Designing an antibody Fv against methylenetetrahydrofolate reductase

The target is methylenetetrahydrofolate reductase (NAD(P)H) from unclassified Elusimicrobiota, possibly a single domain of it: MTVMEGQTLCPGVTEVRRITPTLFGVRVTHLLASKLKKLSELHRVNAKSDLFCFEVNPPDKSTEGALKRFKEIVVKAGLGPYFGIGTFPEF

The starting Fv, with VH and VL each numbered sequentially, is: VH: EVQLQQSGPELEKPGASVKISCKASGYSITNDVINWVKQSNGKSLEWIGNIIPFNDKISYNQKFKGRATLTVDKSSSTAYMQLKSLTSEDSAVYYCARKDIRDPAKEYWGQGTTLTVSS VL: DIQMTQSPASLSASVGETVTITCRASKNVGKDLAWYQQKQGKSPQLLVYNANKLGEGVPSRFSGSGSGTQFSLKINSLQPEDFGSYYCQHSYEEPLTFGGGTKLEIK

Computed backbone of the complex, before any changes:
């Protein structure tokens, strides 16, 4: 588990944790938590939490696979640049 | 403090079914992982399965799949485990255990339910 | 299924001693390993989660260590209330499995 900002797997993510063999949680910086609250693929543990839970499909049942799945979710939602993935569209 | 209250002892005949309840007092279970565990001879612990109320996902130990059924009633904060086609090998103590998704340091166990299946 | 092998199966020790219980997994489970204490006639209770983190309210004389396939639970300055059984459990993949237990008896 990587917890330091400069040593995280990507910007904006402070923790990736297994909750069950298939359910994972990603903790994000406080600023970014509000941007994720409407994503149906993510379960925010409570209204002010920075921990977001989601299922990871086989074969990627690992913290690495969970982070990859999280990145896919946020990119699909247009939020990739907040996590260091791509750039916002101009305009 | 959170308390999990399980239903009382059961005495059954082979071939019957039993349904054990596990009620959480004073809070909603929507952010929990609810595990069911069998303890045989006061010693051997076996995981039966779990249920995740927020997405209704259920996972079973293959050993119990087809005989065990896990459900939850969110409005009453009560989880259930039904076990059918009982044999004497099902005689054991059954526990529910709540794992808090928000804080993995917090885990609570019910008091256990003794099942006796007379041969 | 991942096999969890505990040793010793039983252990006698005096109050004030330090004891160590080990748990070996048949497959790399990372740090997805918990320790439980079960006192006579009671339900199991969480001691350690994620291999080395204490459960809520667990005294600091307990500590867990290890990762991958080899894990230990250490109890410093053994107290009379520590009598009972101890189990490791992995949560890496389904089914979750427990070790066979270690019975700790106080001399």
């Amino acid at each position: 588990m990587t917890v330091m900002e400069g040593q995280t797997l990507c910007p904006g993510v402070t923790e990736v944790r297994r909750i069950t063999p298939t359910l994972f949680g990603v903790r994000v910086t406080h600023l970014l938590a509000s941007k994720l609250k409407k994503l149906s693929e993510l379960h925010r543990v409570n209204a002010k939490s920075d921990l977001f839970c989601f299922e990871v499909n086989p074969p990627d049942k690992s913290t690495e696979g969970a982070l990859k799945r999280f990145k896919e979710i946020v990119v699909k939602a247009g939020l990739g640049p907040y996590f260091g993935i791509g750039t916002f569209p101009e305009f | 403090e959170v308390q999990l209250q399980q239903s009382g002892p059961e005495l059954e005949k082979p071939g019957a079914s039993v349904k054990i309840s596990c009620k959480a007092s004073g809070y909603s279970i929507t952010n929990d992982v609810i595990n069911w565990v069998k303890q045989s001879n006061g010693k051997s612990l076996e995981w039966i399965g779990n249920i995740i109320p927020f997405n209704d996902k259920i996972s079973y130990n293959q050993k119990f799949k087809g005989r065990a059924t896990l459900t939850v009633d969110k409005s009453s904060s009560t989880a259930y485990m039904q076990l059918k086609s009982l044999t004497s090998e099902d005689s054991a103590v059954y526990y529910c255990a709540r794992k808090d998704i928000r804080d993995p340091a917090k885990e609570y166990w019910g008091q256990g339910t003794t099942l006796t299946v007379s041969s | 299924d991942i096999q969890m092998t505990q040793s010793p199966a039983s252990l006698s020790a005096s109050v004030g001693e330090t004891v160590t219980i080990t748990c070996r997994a048949s497959k790399n489970v990372g740090k997805d390993l918990a320790w439980y204490q079960q006192k006579q006639g009671k339900s199991p209770q969480l001691l350690v989660y994620n291999a080395n983190k204490l459960g809520e309210g667990v005294p600091s004389r307990f500590s867990g260590s290890g990762s991958g396939t080899q894990f230990s639970l250490k109890i410093n300055s053994l107290q009379p209330e520590d009598f009972g059984s101890y189990y490791c459990q992995h949560s890496y993949e389904e089914p979750l499995t427990f070790g066979g237990g270690t019975k700790l008896e106080i001399k």

All structures and binding outcomes here are computed predictions, not measurements.

What does VL Y92W, in CDR-L3, do to the starting design?

Prediction: Affinity falls. Tyrosine and tryptophan both lie against target R18 and hydrogen-bond to it through their backbone. The larger ring finds no new partner, and the contacts do not explain the loss.

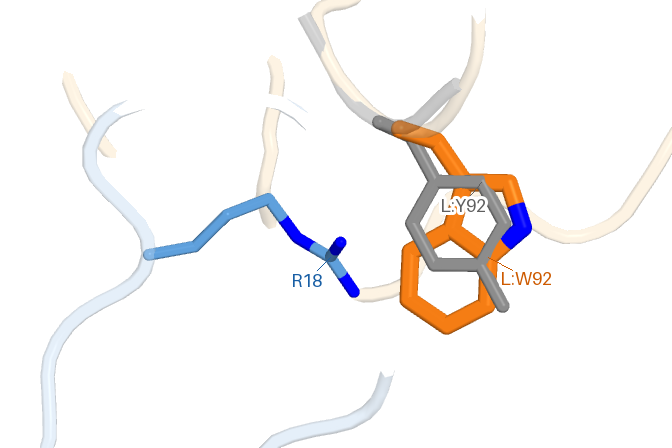
VL Y92W beside target R18, with the old side chain gray, the new one orange and target residues blue. Throughout, dashed lines are the polar contacts of just the one model drawn; a bond that most other predictions lack is treated as absent in the text.

How does the Fv fare with VH I52K in CDR-H2 and VH I101Q in CDR-H3?

Prediction: It is far less likely to bind, by the model, and has no reliable pose. The isoleucines had rested on target L23 and I19, respectively. Polar replacements probably suit these hydrophobic partners poorly, though neither substitution can be blamed alone.

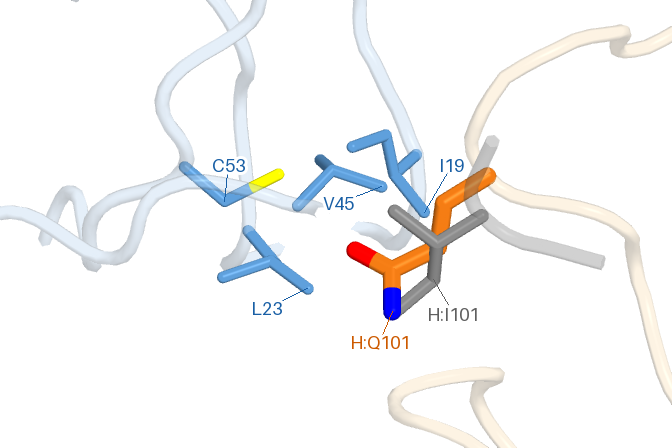
VH I101Q with target I19, L23, V45 and C53.

What if VH I101F is paired with VL E94R in CDR-L3?

Prediction: Affinity falls sharply, and the model cannot place the Fv with confidence. A rigid ring replaces the isoleucine on target I19, while the charge beside target P21 is reversed. Either could be responsible.

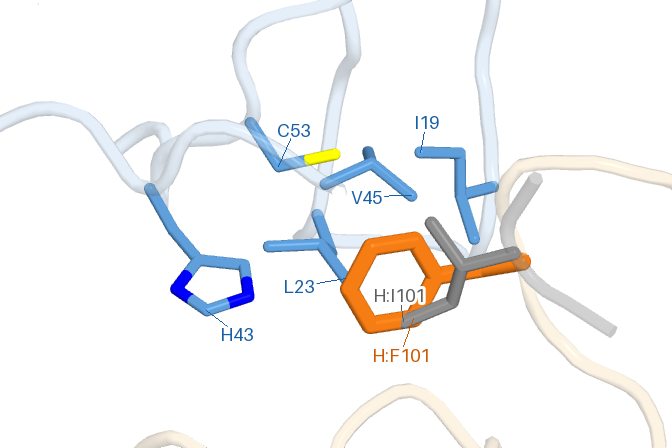
VH I101F, laid onto the earlier design's pose, with target I19, L23, H43, V45 and C53.

What comes of combining VH P104Y in CDR-H3 with VL Y92W?

Prediction: The loss is large, with no dependable pose. VH P104 had leaned on target R17, and VL Y92 on R18. The pair does worse than VL Y92W alone, suggesting that proline's compact shape or its restraint of the loop matters.

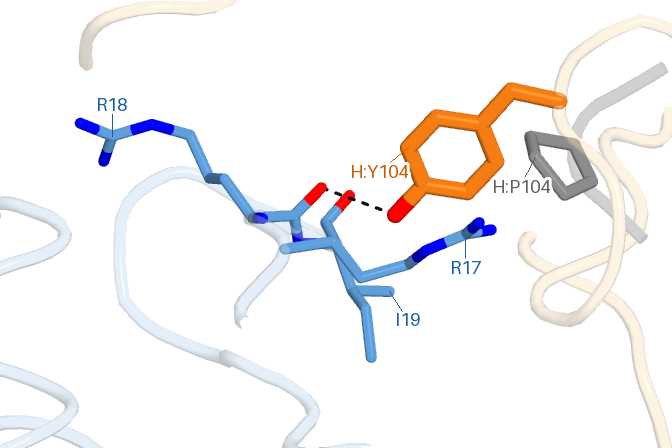
VH P104Y with target R17, R18 and I19.

How does VH I101W do by itself?

Prediction: The design is less likely to bind, by the model. Tryptophan keeps target I19, reaches H43, L51, F52 and C53, and makes a backbone hydrogen bond to R17. VH R102 also gains target L51, while VH N31 stops packing against V45. The broader contact does not pay off, perhaps because the ring fits awkwardly.

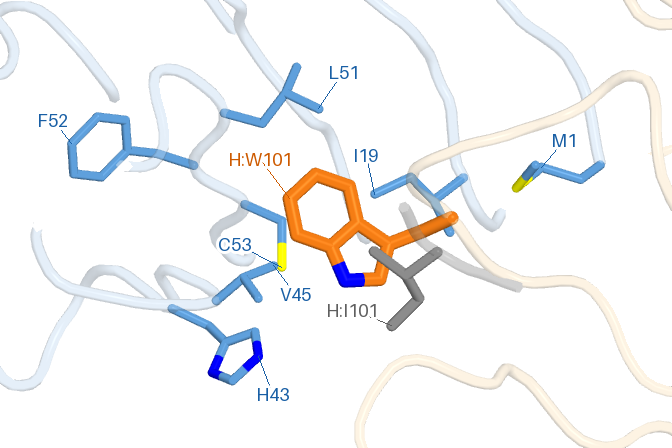
VH I101W with target I19, H43, V45, L51, F52 and C53.

What happens with VL L96Y in CDR-L3?

Prediction: Affinity falls steeply, and no convincing pose emerges. Leucine had offered a nonpolar surface to target P21. The longer, hydroxyl-tipped tyrosine may crowd that spot.

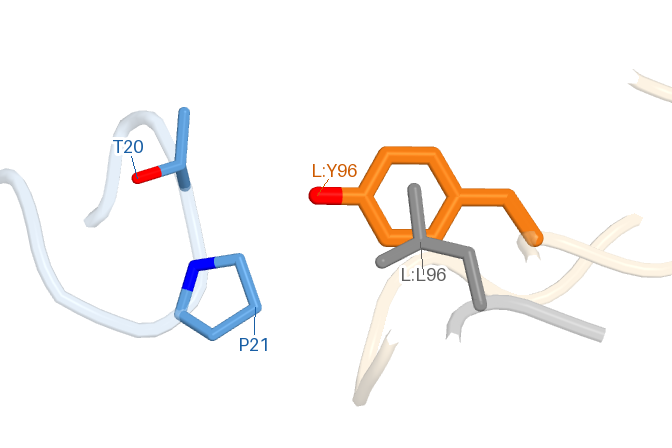
VL L96Y with target T20 and P21.

And with VL D32Y in CDR-L1?

Prediction: This is a loss, and the pose becomes uncertain. Aspartate had pressed against target R18 and formed a salt bridge with it. Neutral tyrosine cannot supply that charge pairing, which is a likely cause.

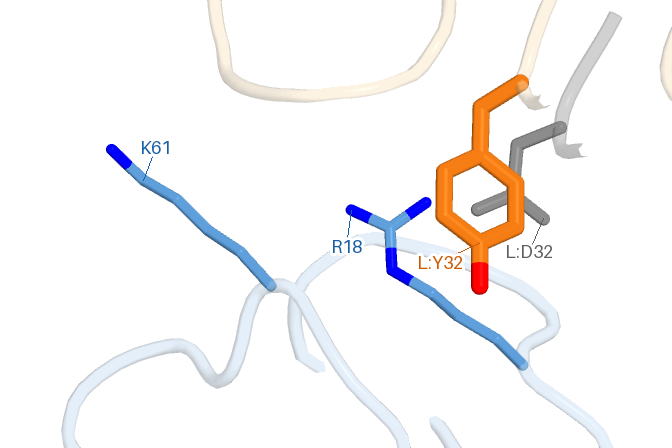
VL D32Y with target R18 and K61.

What is the effect of VH R102Q in CDR-H3?

Prediction: Affinity rises. Arginine had lain against target V45, whereas glutamine hydrogen-bonds to target S49. A shorter, neutral amide may suit a polar partner on a surface already rich in arginines. This design becomes the running best, and VH R102Q is carried forward.

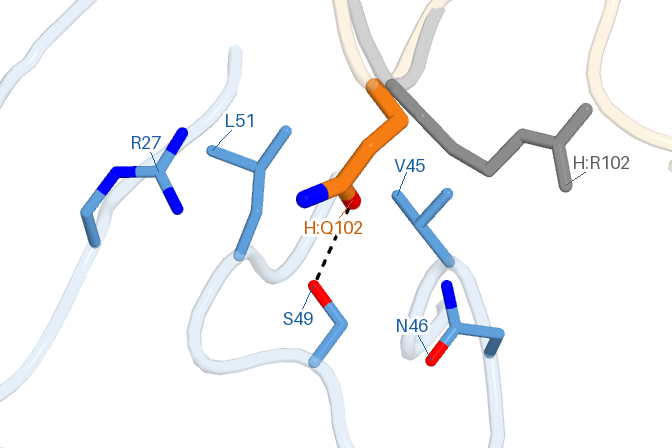
VH R102Q with target R27, V45, N46, S49 and L51.

How does the running best respond to VH I52W?

Prediction: It becomes much less likely to bind, by the model. Tryptophan retains isoleucine's contact with target L23 and adds H43 and C53. However, VH F54 loses target L23, and VH N55 loses its hydrogen bond to target E55. The bulky ring appears to displace its CDR-H2 neighbors.

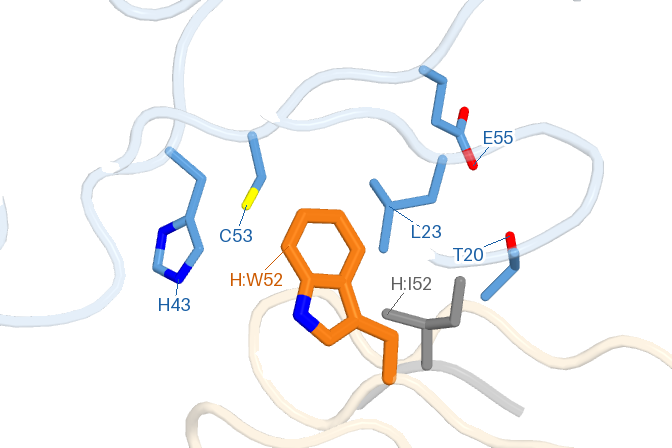
VH I52W with target T20, L23, H43, C53 and E55.

What follows from VH F54K in CDR-H2 together with VL D32I?

Prediction: A large loss follows, without a trustworthy pose. The pair removes both the aromatic ring on target L23 and H43 and the salt bridge to target R18. Both plausibly matter, but their effects cannot be separated here.

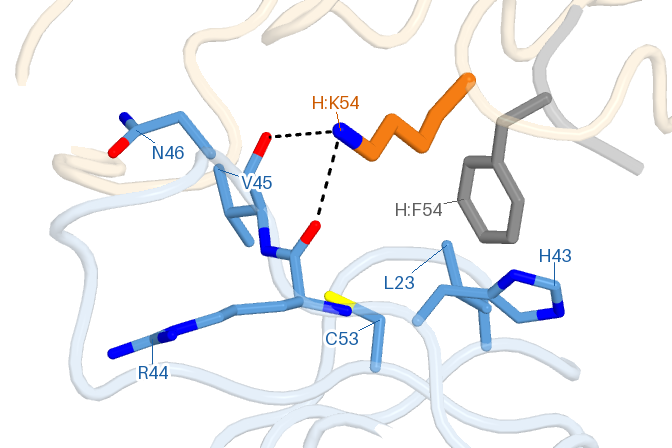
VH F54K with target L23, H43, R44, V45 and C53.

Where does VH Q102W leave the design?

Prediction: Affinity falls. Tryptophan sits against target V45 and S49 but gives up glutamine's hydrogen bond to S49. Since arginine also lacked that bond, the polar link seems more valuable here than bulk.

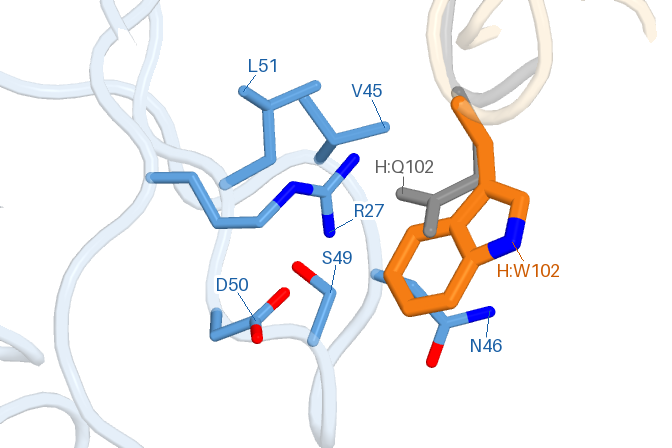
VH Q102W with target R27, V45, N46, S49 and L51.

What about VH I101V alongside VL Y92W?

Prediction: The pair is less likely to bind, by the model. In the running best, VH I101 touches target I19 and V45 and hydrogen-bonds through its backbone to R17. The shorter valine loses only V45, and VL W92 keeps the contacts with target R18. Because VL Y92W was unfavorable earlier, valine's share is unclear.

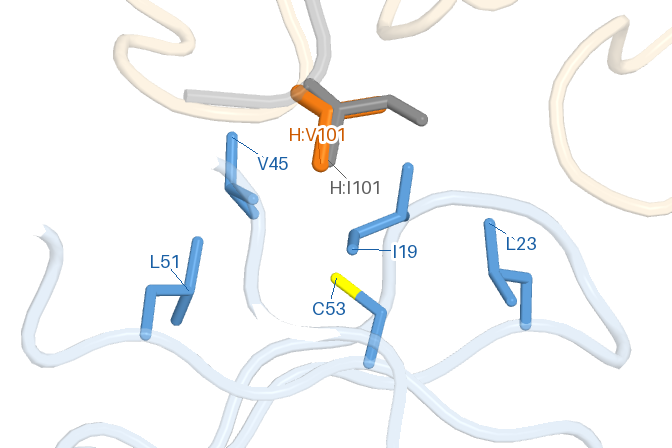
VH I101V with target I19, L23, V45, L51 and C53.

How do VH K57T in CDR-H2 and VH Q102W work together?

Prediction: Affinity drops heavily, and the model settles on no clear pose. Lysine had lain along target E55, and glutamine had bonded to target S49. The result is worse than VH Q102W alone, so a long, positive side chain near E55 probably helps.

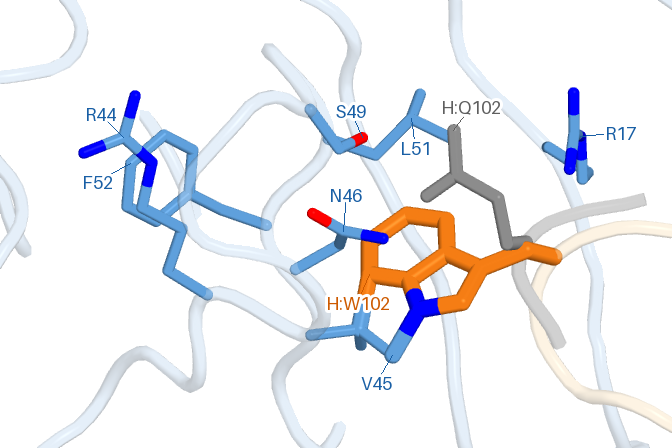
VH Q102W with target R44, V45, N46, S49 and L51.

What does VL K31H in CDR-L1 bring?

Prediction: Affinity is essentially unchanged. Lysine only grazes target E5, and histidine makes no lasting contact, so little seems to be at stake. The running best keeps its lysine.

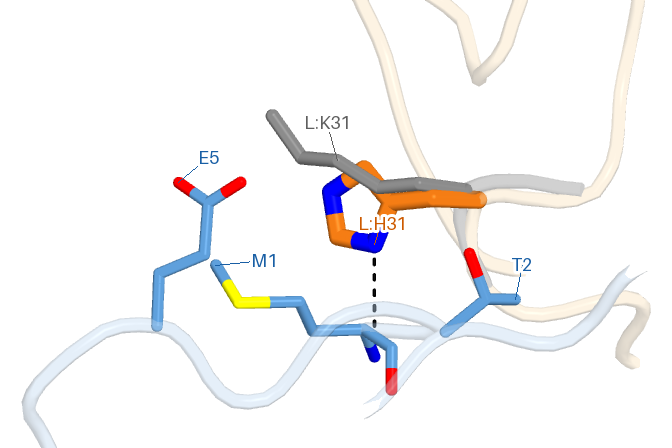
VL K31H with target M1, T2 and E5.

What results from VH T30D in CDR-H1 with VH N55F in CDR-H2?

Prediction: The result is a gain. VH position 55 trades a hydrogen bond to target E55 for packing against target L23, H43, F54 and E55. Next door, VH F54 picks up target R44, V45 and C53. VH N31 gives up its hydrogen bonds to target H43 and the V45 backbone, along with its packing on V45.

VH D30 merely brushes target V45, where threonine had no stable contact. The adjacent aromatic rings are a plausible source of the gain, but neither substitution is tested alone. Both are carried into the new running best.

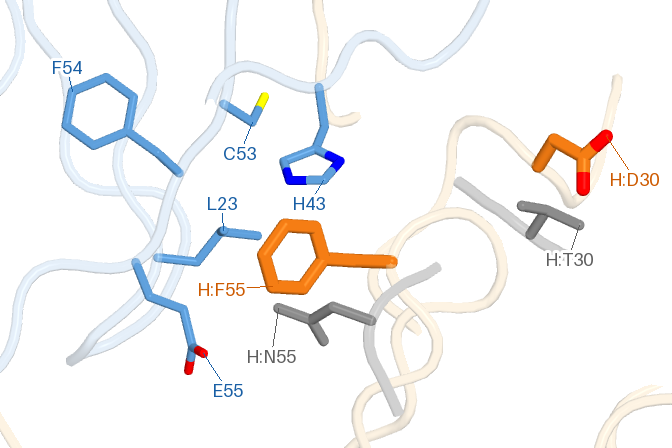
VH N55F and VH T30D with target L23, H43, C53, F54 and E55.

How does VH I101V fare alone on this background?

Prediction: Affinity falls. Valine preserves the contacts with target I19 and V45 and the backbone bond to R17. VH N31 regains target V45, while VH F54 loses R44 and adds a backbone hydrogen bond to H43. These shifts give no clear explanation, though isoleucine may simply fill the space better.

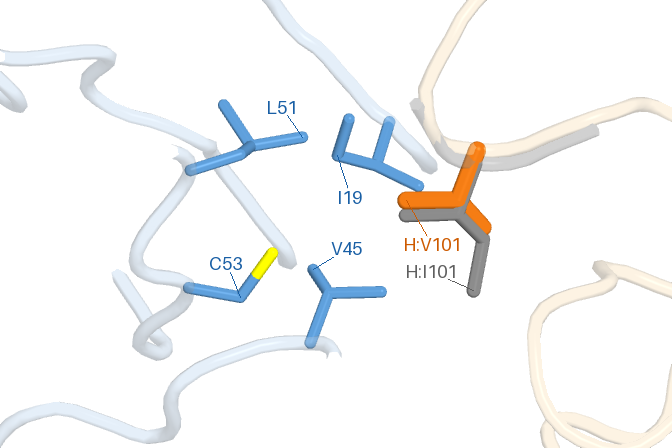
VH I101V with target I19, V45, L51 and C53.

What do VH V33I in CDR-H1 and VL E93D in CDR-L3 change?

Prediction: They make the Fv less likely to bind, by the model. VH position 33 moves from target T20 to I19. VL position 93, formerly just skimming target P21, forms a salt bridge with K61. VH F55 gains target C53, but VH I52 loses L23 and VH F54 loses H43 and C53. Disturbed CDR-H2 packing may outweigh the new bridge, though the cause cannot be assigned to either substitution.

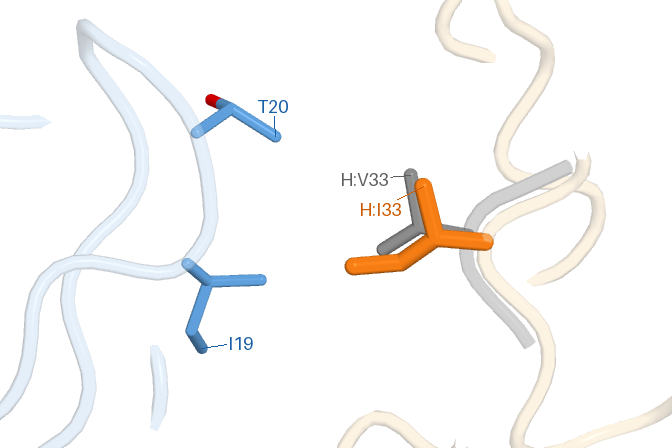
VH V33I with target I19 and T20.

The best design overall carries VH T30D, N55F and R102Q, with VL unchanged. Its predicted affinity is far above that of the start, and its modelled interface is moderately confident.

Its sequence is: VH: EVQLQQSGPELEKPGASVKISCKASGYSIDNDVINWVKQSNGKSLEWIGNIIPFFDKISYNQKFKGRATLTVDKSSSTAYMQLKSLTSEDSAVYYCARKDIQDPAKEYWGQGTTLTVSS VL: DIQMTQSPASLSASVGETVTITCRASKNVGKDLAWYQQKQGKSPQLLVYNANKLGEGVPSRFSGSGSGTQFSLKINSLQPEDFGSYYCQHSYEEPLTFGGGTKLEIK

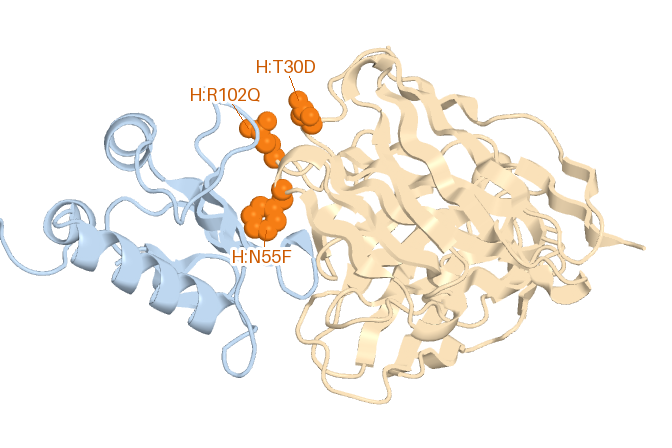
The whole final complex, with the target pale blue, the binder pale orange and side chains that differ from the start as orange spheres.

Against this target, the predictions favor nonpolar coverage of the patch around L23, H43, V45 and C53, supplied by isoleucine at VH 52 and phenylalanines at VH 54 and 55. In CDR-H3, they favor isoleucine at VH 101 against target I19 and V45, a neutral amide at VH 102 for target S49, and proline at VH 104 against target R17.

Complementary charges complete the modelled interface: VL D32 pairs with target R18, VH K57 with target E55, and VL K53, whose role is untested, with target E5. VL Y92 also covers target R18, while VH V33 meets target T20, and VL E94 and L96 meet target P21. The evidence for VH 33, 54, 57 and 104 and VL 94 comes only from paired substitutions.

The predictions argue against tryptophan at VH 52, 101 or 102 or VL 92, tyrosine at VL 96, shortening VH I101, and removing the acid at VL 32. Extra bulk and extra contacts appear to help only where the surrounding residues can accommodate them.